Biochemist: One arginine on a target helix catches my eye, because so much of the binder gathers around it. The target is a putative restriction endonuclease domain-containing protein from Planctomycetia, and the binder is a 64-residue minibinder.
Target: MATTSTPRLMTAEEFMKAELGEGLHELVRGEVVPVTPPGPEHGYLCSNLVTLLHVYGRRTGLGYCLSNDSAIQTTRGPDTVRGADVSFYTEARWPRSSLGPGLSPVPPDLVIEVVSPGNRRGELLAKVAEYLDARTLVVWLVYPKTRSVAIYRDSESPPVVLGADDAVEGLPELPGFRCLVSEVFA
Starting binder: MRRPGESRADYYERLIRELFRLYRAGGDGPTVAAQRAQIARINAAEDELTDAELLAIYEEPYRV

Modelled complex:
């Protein structure tokens, strides 16, 4: 028992290069945290969301969709790096021509998280707050159990919740985007 | 701590607002300990809600 040291915190750069062993991980304010691998329903819903948003982005030229838990840095000093289920960047915020192997220098316009059975609302909402504080414009939580979409734009306001009979539309961040909530779950 | 006269649903909503405010304090975000404590409070408060109360929170107050 030589000495207690100051907490050893990992940087985002170290995290992206680290060999962390088995499973999926995120960096949360300098601490490596395991992430439960998603099940097949989660993967299917992510595929649906990517399809809807990618088609929209290609049709309009306004932006593009990323998947595969692409890394997003949300805090610095100490660093947090999240793997968002789906993210969307406008060309105005980060041109597609700038994509490369490194972390984005800016947050996405939209983050979507598909809720898994192991997720608790406290953790989900903390992540929503974190994305919004990092200047993501809008965060969606997609709930398979209730077949609903909760849209968070503002840390001071409650979300807009859309059920199975509603459409996702009229979003200032995604002009001209429209889909039925049922299409997310189809 | 839930206040005298505060419903379980109102307490839950207040904890969520406090979580969001915690991220705006100081510009560095919450400490890991503060984040974990608030997450634990929200999860415990949620465990005390009925399915009907949860549904009401999700669907009625937040529709446009």
């Amino acid at each position: 028992m030589a000495t207690t040291s100051t907490p050893r915190l990992m940087t985002a750069e170290e995290f992206m290069k680290a060999e962390l062993g088995e499973g999926l991980h995120e960096l949360v304010r300098g601490e490596v945290v395991p992430v439960t691998p998603p099940g097949p329903e989660h993967g299917y819903l992510c595929s649906n969301l990517v399809t809807l948003l990618h088609v929209y982005g290609r049709r309009t030229g306004l932006g593009y969709c990323l998947s595969n838990d692409s890394a997003i840095q949300t805090t610095r000093g100490p660093d947090t790096v999240r793997g968002a289920d789906v993210s969307f960047y406008t060309e105005a915020r980060w041109p597609r021509s700038s994509l490369g192997p490194g972390l984005s220098p800016v947050p996405p316009d939209l983050v979507i998280e598909v809720v898994s059975p192991g997720n608790r609302r406290g953790e989900l909402l903390a992540k929503v707050a974190e994305y919004l504080d990092a200047r993501t414009l809008v965060v969606w939580l997609v709930y398979p159990k209730t077949r609903s979409v909760a849209i968070y734009r503002d840390s001071e306001s409650p979300p807009v919740v859309l059920g199975a009979d509603d459409a996702v539309e009229g979003l200032p961040e995604l002009p001209g985007f429209r889909c039925l909530v049922s299409e997310v779950f189809a | 701590m839930r206040r005298p006269g505060e419903s379980r649903a109102d307490y839950y909503e207040r904890l969520i607002r406090e979580l969001f405010r915690l991220y705006r304090a100081g510009g560095d975000g919450p400490t890991v300990a503060a984040q974990r404590a608030q997450i634990a409070r929200i999860n415990a408060a949620e465990d005390e809600l009925t399915d009907a109360e949860l549904l009401a929170i999700y669907e009625e107050p937040y529709r446009v």
Which arginine is it, and what surrounds it?

Structural biologist: It is the target's R121. In the starting model, the binder's Y12 and Y58 hydrogen-bond to it and E46 forms a salt bridge with it. Beside it, the binder's I16, L19 and F20 cover a greasy strip of the target made of L125, A126, V128 and A129. Other charges ring the site: R29, R120 and K145 are positive, E31, E123 and E130 negative. Both the structures and the direction of every binding change are computational predictions, and no measurement has confirmed them.

Biochemist: The first step is Q35E, on the binder's second helix. What does Q35 do there?

Structural biologist: Q35 only hovers near the target's V28, R82, A126 and E130. Q35E is computed to be favorable, by a large margin, so it joins the template. E35 forms a salt bridge with the target's R29 and packs against A126. The new negative charge probably suits R29, and that seems to outweigh having the target's E130, a like charge, close by.

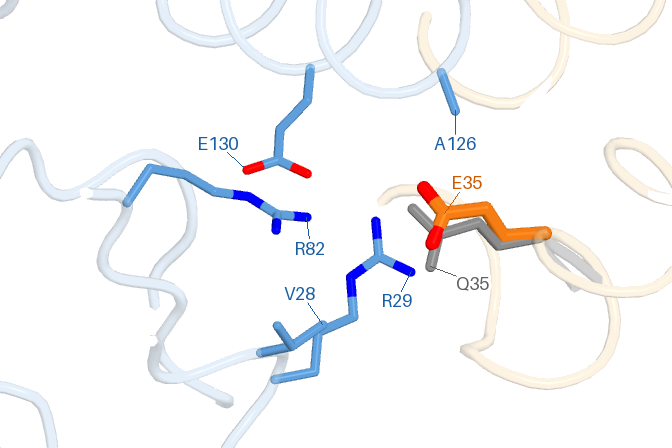
Q35E, with the old side chain gray, the new one orange and the target's V28, R29, R82, A126 and E130 blue. Dashes in these pictures mark polar contacts in a single prediction; the text goes by what most predictions agree on, which may be fewer bonds.

Biochemist: Now Y58E, on the third helix. What happens when that tyrosine becomes an acid?

Structural biologist: Y58 lies against the target's R121. The mutation is predicted to be harmless, with binding about level with the template, which stays as it is. E58 comes near R121, T146 and V161 but settles on none of them, while the binder's E46 loses its salt bridge with R121. One acid may simply be standing in for another around the same arginine.

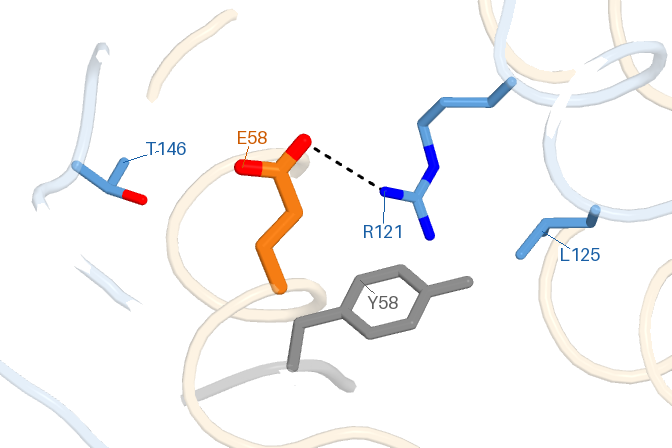
Y58E, shown with the target's R121, L125 and T146.

Biochemist: The next step joins two changes on helix 2, V32I+E46I. What were those residues touching?

Structural biologist: V32 sits loosely near the target's R29, while E46 packs against R121 and pairs with its charge. The double mutant scores below the template and is set aside. I32 holds no steady contact. I46 still packs on R121, and on G122 and L125, but it cannot form a salt bridge. That lost charge pairing may contribute, though the two mutations are not separated here.

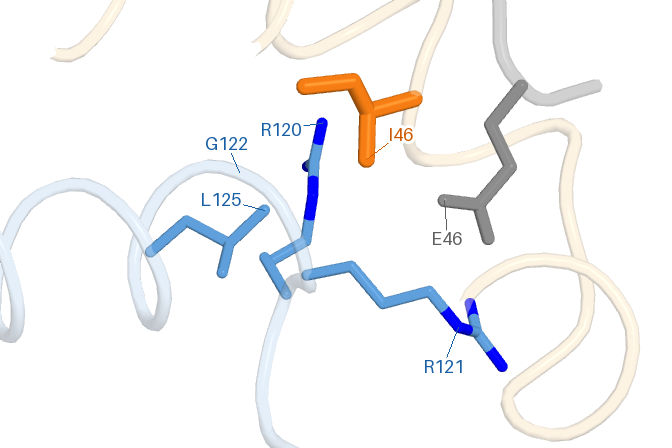
E46I, shown with the target's R120, R121, G122 and L125.

Biochemist: What about Y12E+L19V, both on helix 1?

Structural biologist: Y12 hydrogen-bonds to the target's R121, and L19 packs on L125 and A126. Together the mutations are predicted to be harmful, with a large loss, and the template is kept. The model no longer places the binder reliably, so there are no new contacts to interpret. Valine is smaller than leucine and may fill the greasy strip less well, but the pair cannot tell us which change matters.

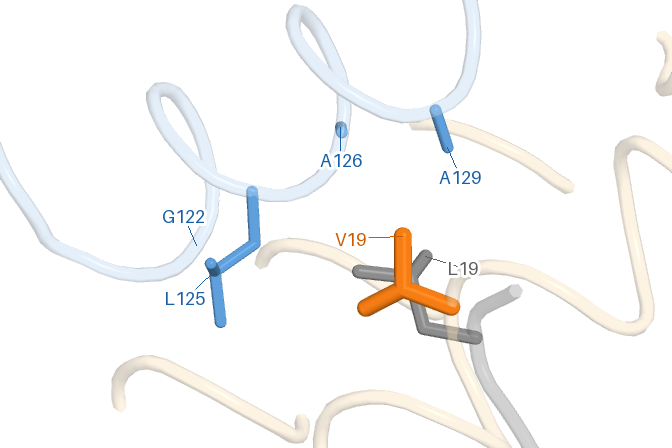
L19V, shown with the target's G122, L125, A126 and A129.

Biochemist: Then F20A+I39Y, which shrinks one side chain and enlarges another. Where do the originals sit?

Structural biologist: F20, on helix 1, packs on the target's V128, A129 and S155. I39, on helix 2, packs on G122, E123 and A126. This pair is also computed to be unfavorable by a wide margin, and it is dropped. Again the docked arrangement is lost. Alanine gives up most of phenylalanine's greasy surface, which is a plausible part of the cause, but I39Y could share the blame.

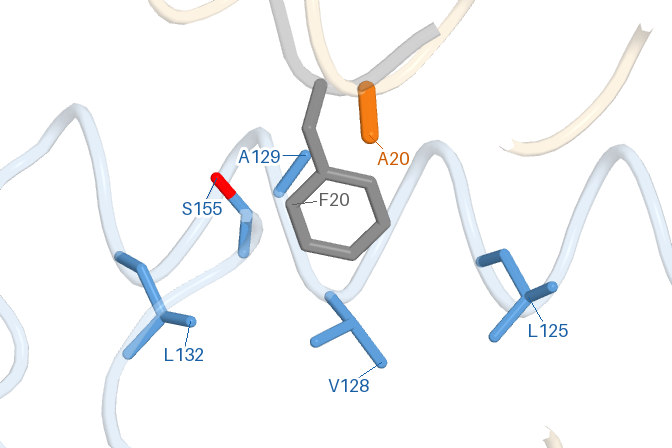
F20A, shown with the target's L125, V128, A129, L132 and S155.

Biochemist: Y62Q moves us to the tail that follows helix 3. Does Y62 hold on to anything?

Structural biologist: Not steadily in this template, although in the starting model it lay against the target's P158 and P159. Y62Q is predicted to diminish binding, so the template stands. Oddly, Q62 does pack on those two prolines. The binder shifts, however, and E46 loses its salt bridge with R121, which may account for some of the predicted loss.

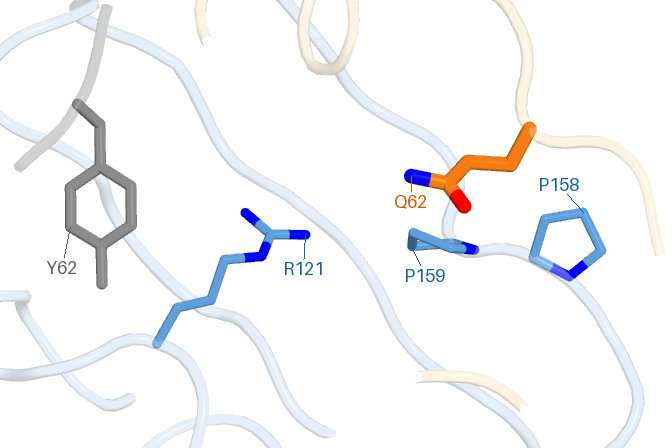
Y62Q, with the old binder laid onto the new pose and the target's R121, P158 and P159 drawn.

Biochemist: The following step is I16V+L55Y, one change on helix 1 and one on helix 3. What do they replace?

Structural biologist: I16 packs on the target's L125, and L55 has no steady contact. The pair scores above the template, a plain gain, and both mutations are carried forward. V16 still packs on L125, and Y55 touches nothing steadily. Elsewhere, the binder's R24 gains a hydrogen bond to S155 while Y12 loses its bond to R121. These contacts do not really explain the gain, and neither mutation can claim it alone.

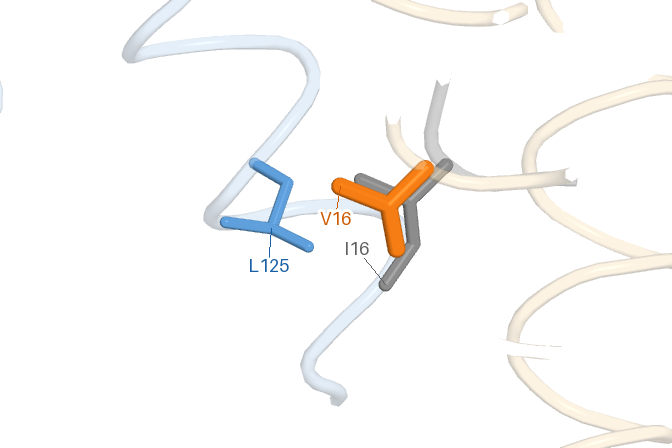
I16V, shown with the target's L125.

Biochemist: With V16 and Y55 in the template, R63E reverses a charge in the tail. What is R63 near?

Structural biologist: Only the target's K145, and loosely. The mutation is predicted to be harmful. We keep the template. E63 finds no steady partner, even though a negative charge might have been expected to suit a lysine, and the neighboring E60 stops packing on T146. The contacts leave the size of the effect largely unexplained.

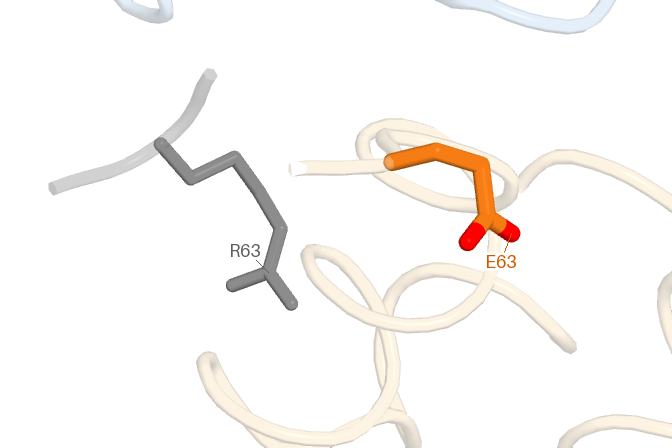
R63E, with the old binder laid onto the new pose and no target residue close enough to be drawn.

Biochemist: I39Y comes back, this time as I39Y+Y62R. What do the two residues touch now?

Structural biologist: I39 still packs on the target's G122, E123 and A126, and Y62 now rests on R121 and Y143. The computed result is a large loss, and the template is unchanged. Y39 keeps only A126, R62 holds nothing steadily, and the binder shifts. L19 comes off L125 and I42 off G122, despite a new salt bridge between the binder's R36 and the target's E31. Tyrosine's bulk may fit poorly where isoleucine sat, but both of the I39Y tests carried a second mutation.

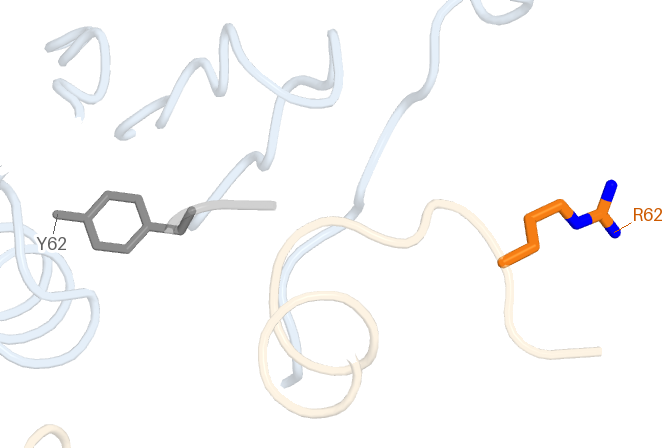
Y62R from the double mutant, with the old binder laid onto the new pose and no target residue close enough to be drawn.

Biochemist: Y62D puts an acid at that tail position, close to an arginine. How does it fare?

Structural biologist: It gives up the tyrosine's packing on the target's R121 and Y143, and it scores below the template, which remains in place. D62 only skims V160 and V161. E46 does gain a salt bridge with R120, but that is not enough to rescue the prediction. A small charged side chain probably cannot replace the broad aromatic surface.

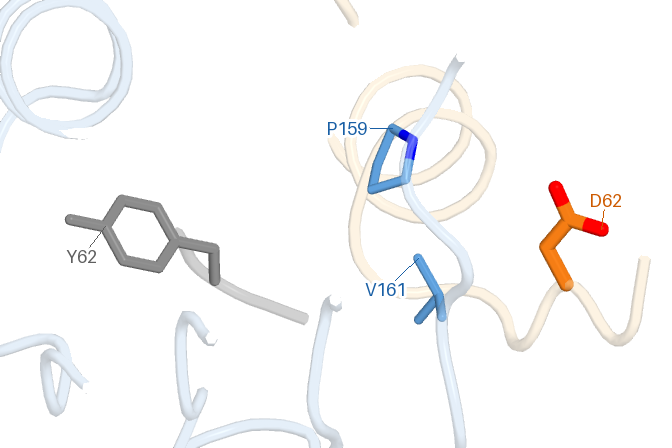
Y62D, with the old binder laid onto the new pose and the target's P159 and V161 drawn.

Biochemist: The next pair is I42S+V64W, on helix 2 and in the tail. What is at stake?

Structural biologist: I42 packs on the target's G122, and V64 is only loosely near K145. Binding is predicted to drop sharply, so neither mutation is kept. The model gives no dependable placement. Serine is smaller and more polar than isoleucine, a likely handicap in a packed spot, but the tryptophan could also be responsible.

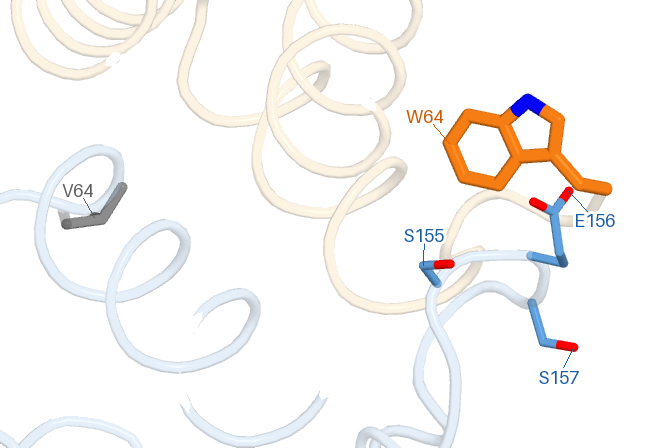
V64W, with the variant laid onto the earlier design's pose and the target's S155, E156 and S157 drawn.

Biochemist: Y62R now appears by itself. What does the arginine do without I39Y?

Structural biologist: It replaces the same tyrosine packing on the target's R121 and Y143. Alone, Y62R is computed to be unfavorable, and the template does not change. R62 merely comes near V161, and the binder shifts. Placing a positive charge in an area that already holds the target's R121 is a reasonable suspect.

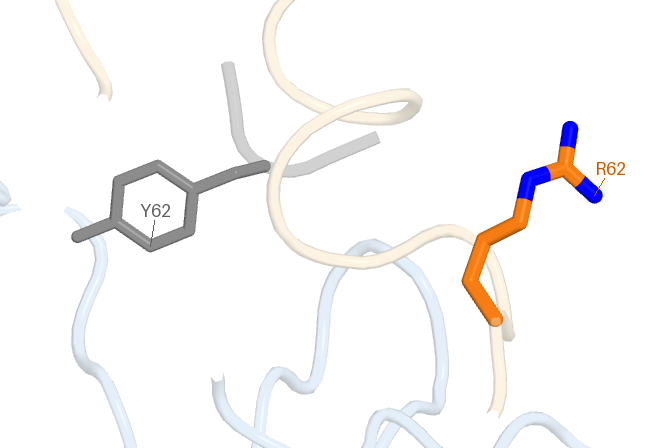
Y62R, with the old binder laid onto the new pose and no target residue close enough to be drawn.

Biochemist: E60S trims an acid beside it. What was E60 holding?

Structural biologist: Quite a lot: a salt bridge with the target's R121, plus a hydrogen bond to T146 and packing against it. E60S is predicted to diminish binding, and it is rejected. S60 makes no steady contact and the binder shifts, though R24 now packs on E156. Serine has no charge to offer R121, which probably matters.

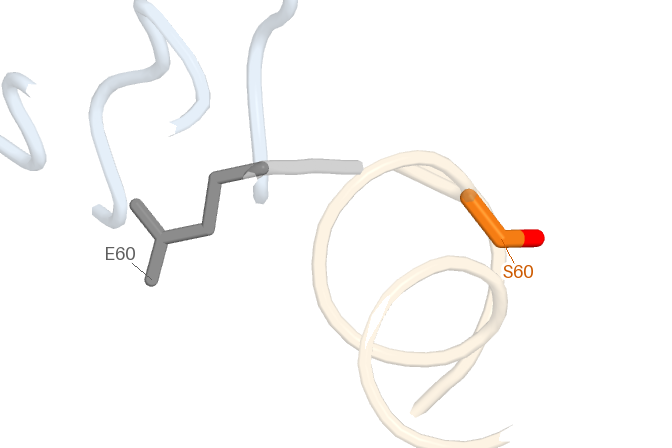
E60S, with the old binder laid onto the new pose and no target residue close enough to be drawn.

Biochemist: I42M swaps one greasy side chain for another. Does the shape matter?

Structural biologist: I42 packs on the target's G122, and M42 does too. Even so, the prediction is a loss, and the template holds. The binder shifts, and I39 lets go of G122 and E123, while R36 gains a salt bridge with E31. Methionine's longer, more flexible chain may disturb the packing around it.

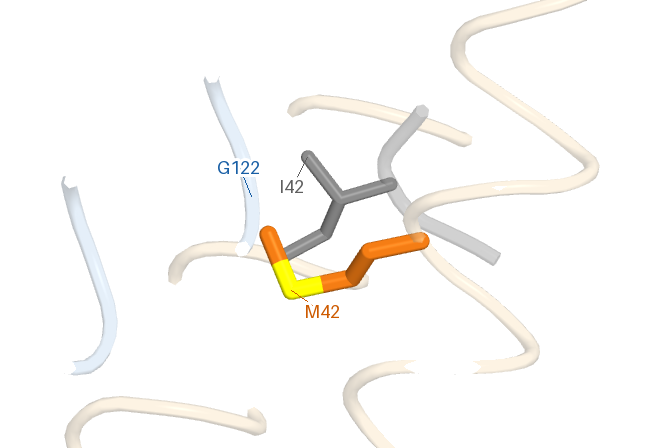
I42M, shown with the target's G122.

Biochemist: F20M+E60P returns to two positions we have met. What changes?

Structural biologist: F20 packs on the target's V128, A129, Y152 and S155, and E60 holds R121 and T146. The pair is predicted to be harmful, with a large loss, and goes no further. M20 keeps only A129 and S155. P60 packs on V161, L162 and G163 but has no charge for R121. Losing the aromatic ring and losing the acid are both plausible causes, and they are not separated.

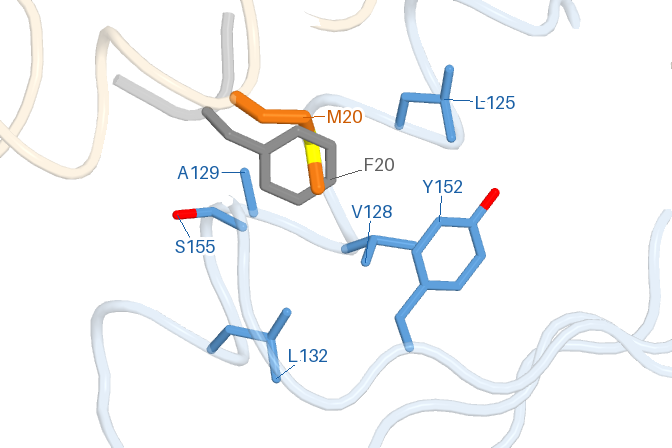
F20M, shown with the target's L125, V128, A129, L132, Y152 and S155.

Biochemist: R36I removes a positive charge from helix 2. Is that charge in use?

Structural biologist: Not steadily in this template, although the starting model paired R36 with the target's E31. The single mutation is computed to be strongly unfavorable, and the template stays. No reliable docked arrangement remains. Isoleucine cannot pair with E31, but since that bridge was not steady beforehand, the contacts explain only part of this.

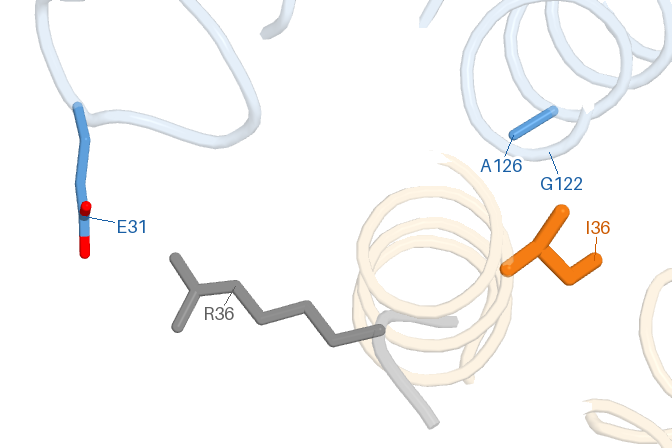
R36I, with the variant laid onto the earlier design's pose and the target's E31, G122 and A126 drawn.

Biochemist: Y23N+Y62F changes two tyrosines. What do they hold?

Structural biologist: Y23 packs on the target's A129, E130 and D133, and Y62 on R121 and Y143. The pair comes out roughly level with the template, so it is not adopted. N23 loses its contacts, while F62 packs on V161. Keeping an aromatic ring at 62 may help offset the loss at 23, but that remains a guess.

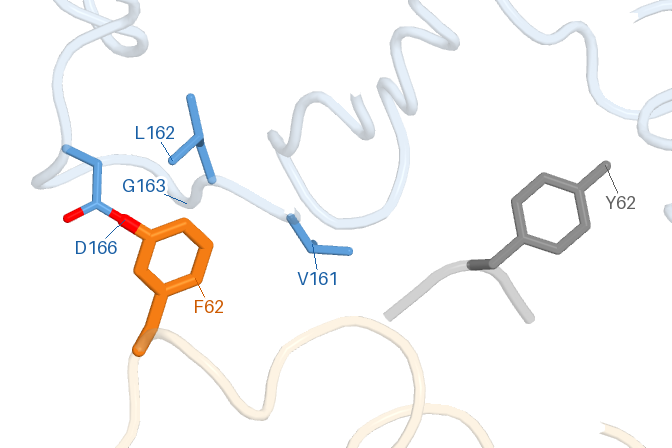
Y62F, with the old binder laid onto the new pose and the target's V161, L162, G163 and D166 drawn.

Biochemist: Y58E is tried again, now alongside V16 and Y55. What does the changed background do?

Structural biologist: Y58 is again packed on the target's R121. This time the mutation is predicted to boost binding by a large margin, and it enters the template. E58 now forms a salt bridge with R121 and packs on Y143, whereas earlier it only came near R121. R36 also pairs with E31. The firmer charge pairing probably helps, though E46 gives up its own salt bridge with R121.

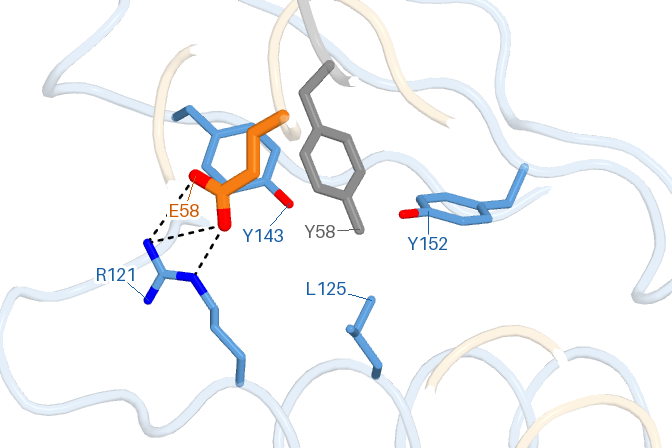
Y58E in the later template, shown with the target's R121, L125, Y143 and Y152.

Biochemist: So which design stands as the overall best?

Structural biologist: The one carrying Q35E, I16V, L55Y and Y58E, which is predicted to bind far better than the starting binder.
Final binder: MRRPGESRADYYERLVRELFRLYRAGGDGPTVAAERAQIARINAAEDELTDAELYAIEEEPYRV

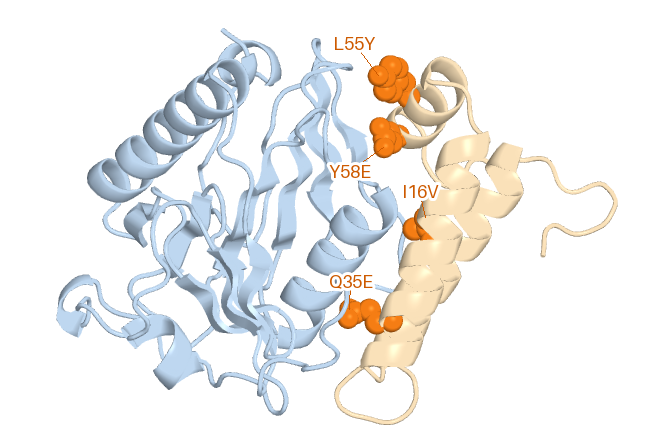
The whole final complex, with the target pale blue, the binder pale orange and the side chains that differ from the start shown as orange spheres.

Biochemist: What does this target want from a binder, then?

Structural biologist: The predictions favor acids facing its arginines. E35 opposite R29 has the clearest support, and E58 opposite R121 helps only in the later background. E60 is worth keeping, since E60S alone is unfavorable, and E46 probably is too, though it was tested only in a pair. R36 should stay positive, with the target's E31 as its likely partner.

Biochemist: And the greasy strip?

Structural biologist: It appears to want well-fitted, nonpolar side chains: L19 on L125 and A126, and an aromatic F20 across V128 and A129. Changes at both were costly, but always in company. I39 and I42 look best left as isoleucine. I42M alone scores lower, while I39Y fails in two different pairs. Position 16 accepts valine, at least together with Y55.

Biochemist: What should a designer avoid?

Structural biologist: At 62, avoid glutamine, aspartate or arginine, each predicted to be harmful alone; phenylalanine is tolerated, though seen only with Y23N. Avoid reversing the charge of R63 as well, even if the contacts do not say why. And Y58E teaches caution: the same mutation can be neutral in one background and strongly favorable, by prediction, in another.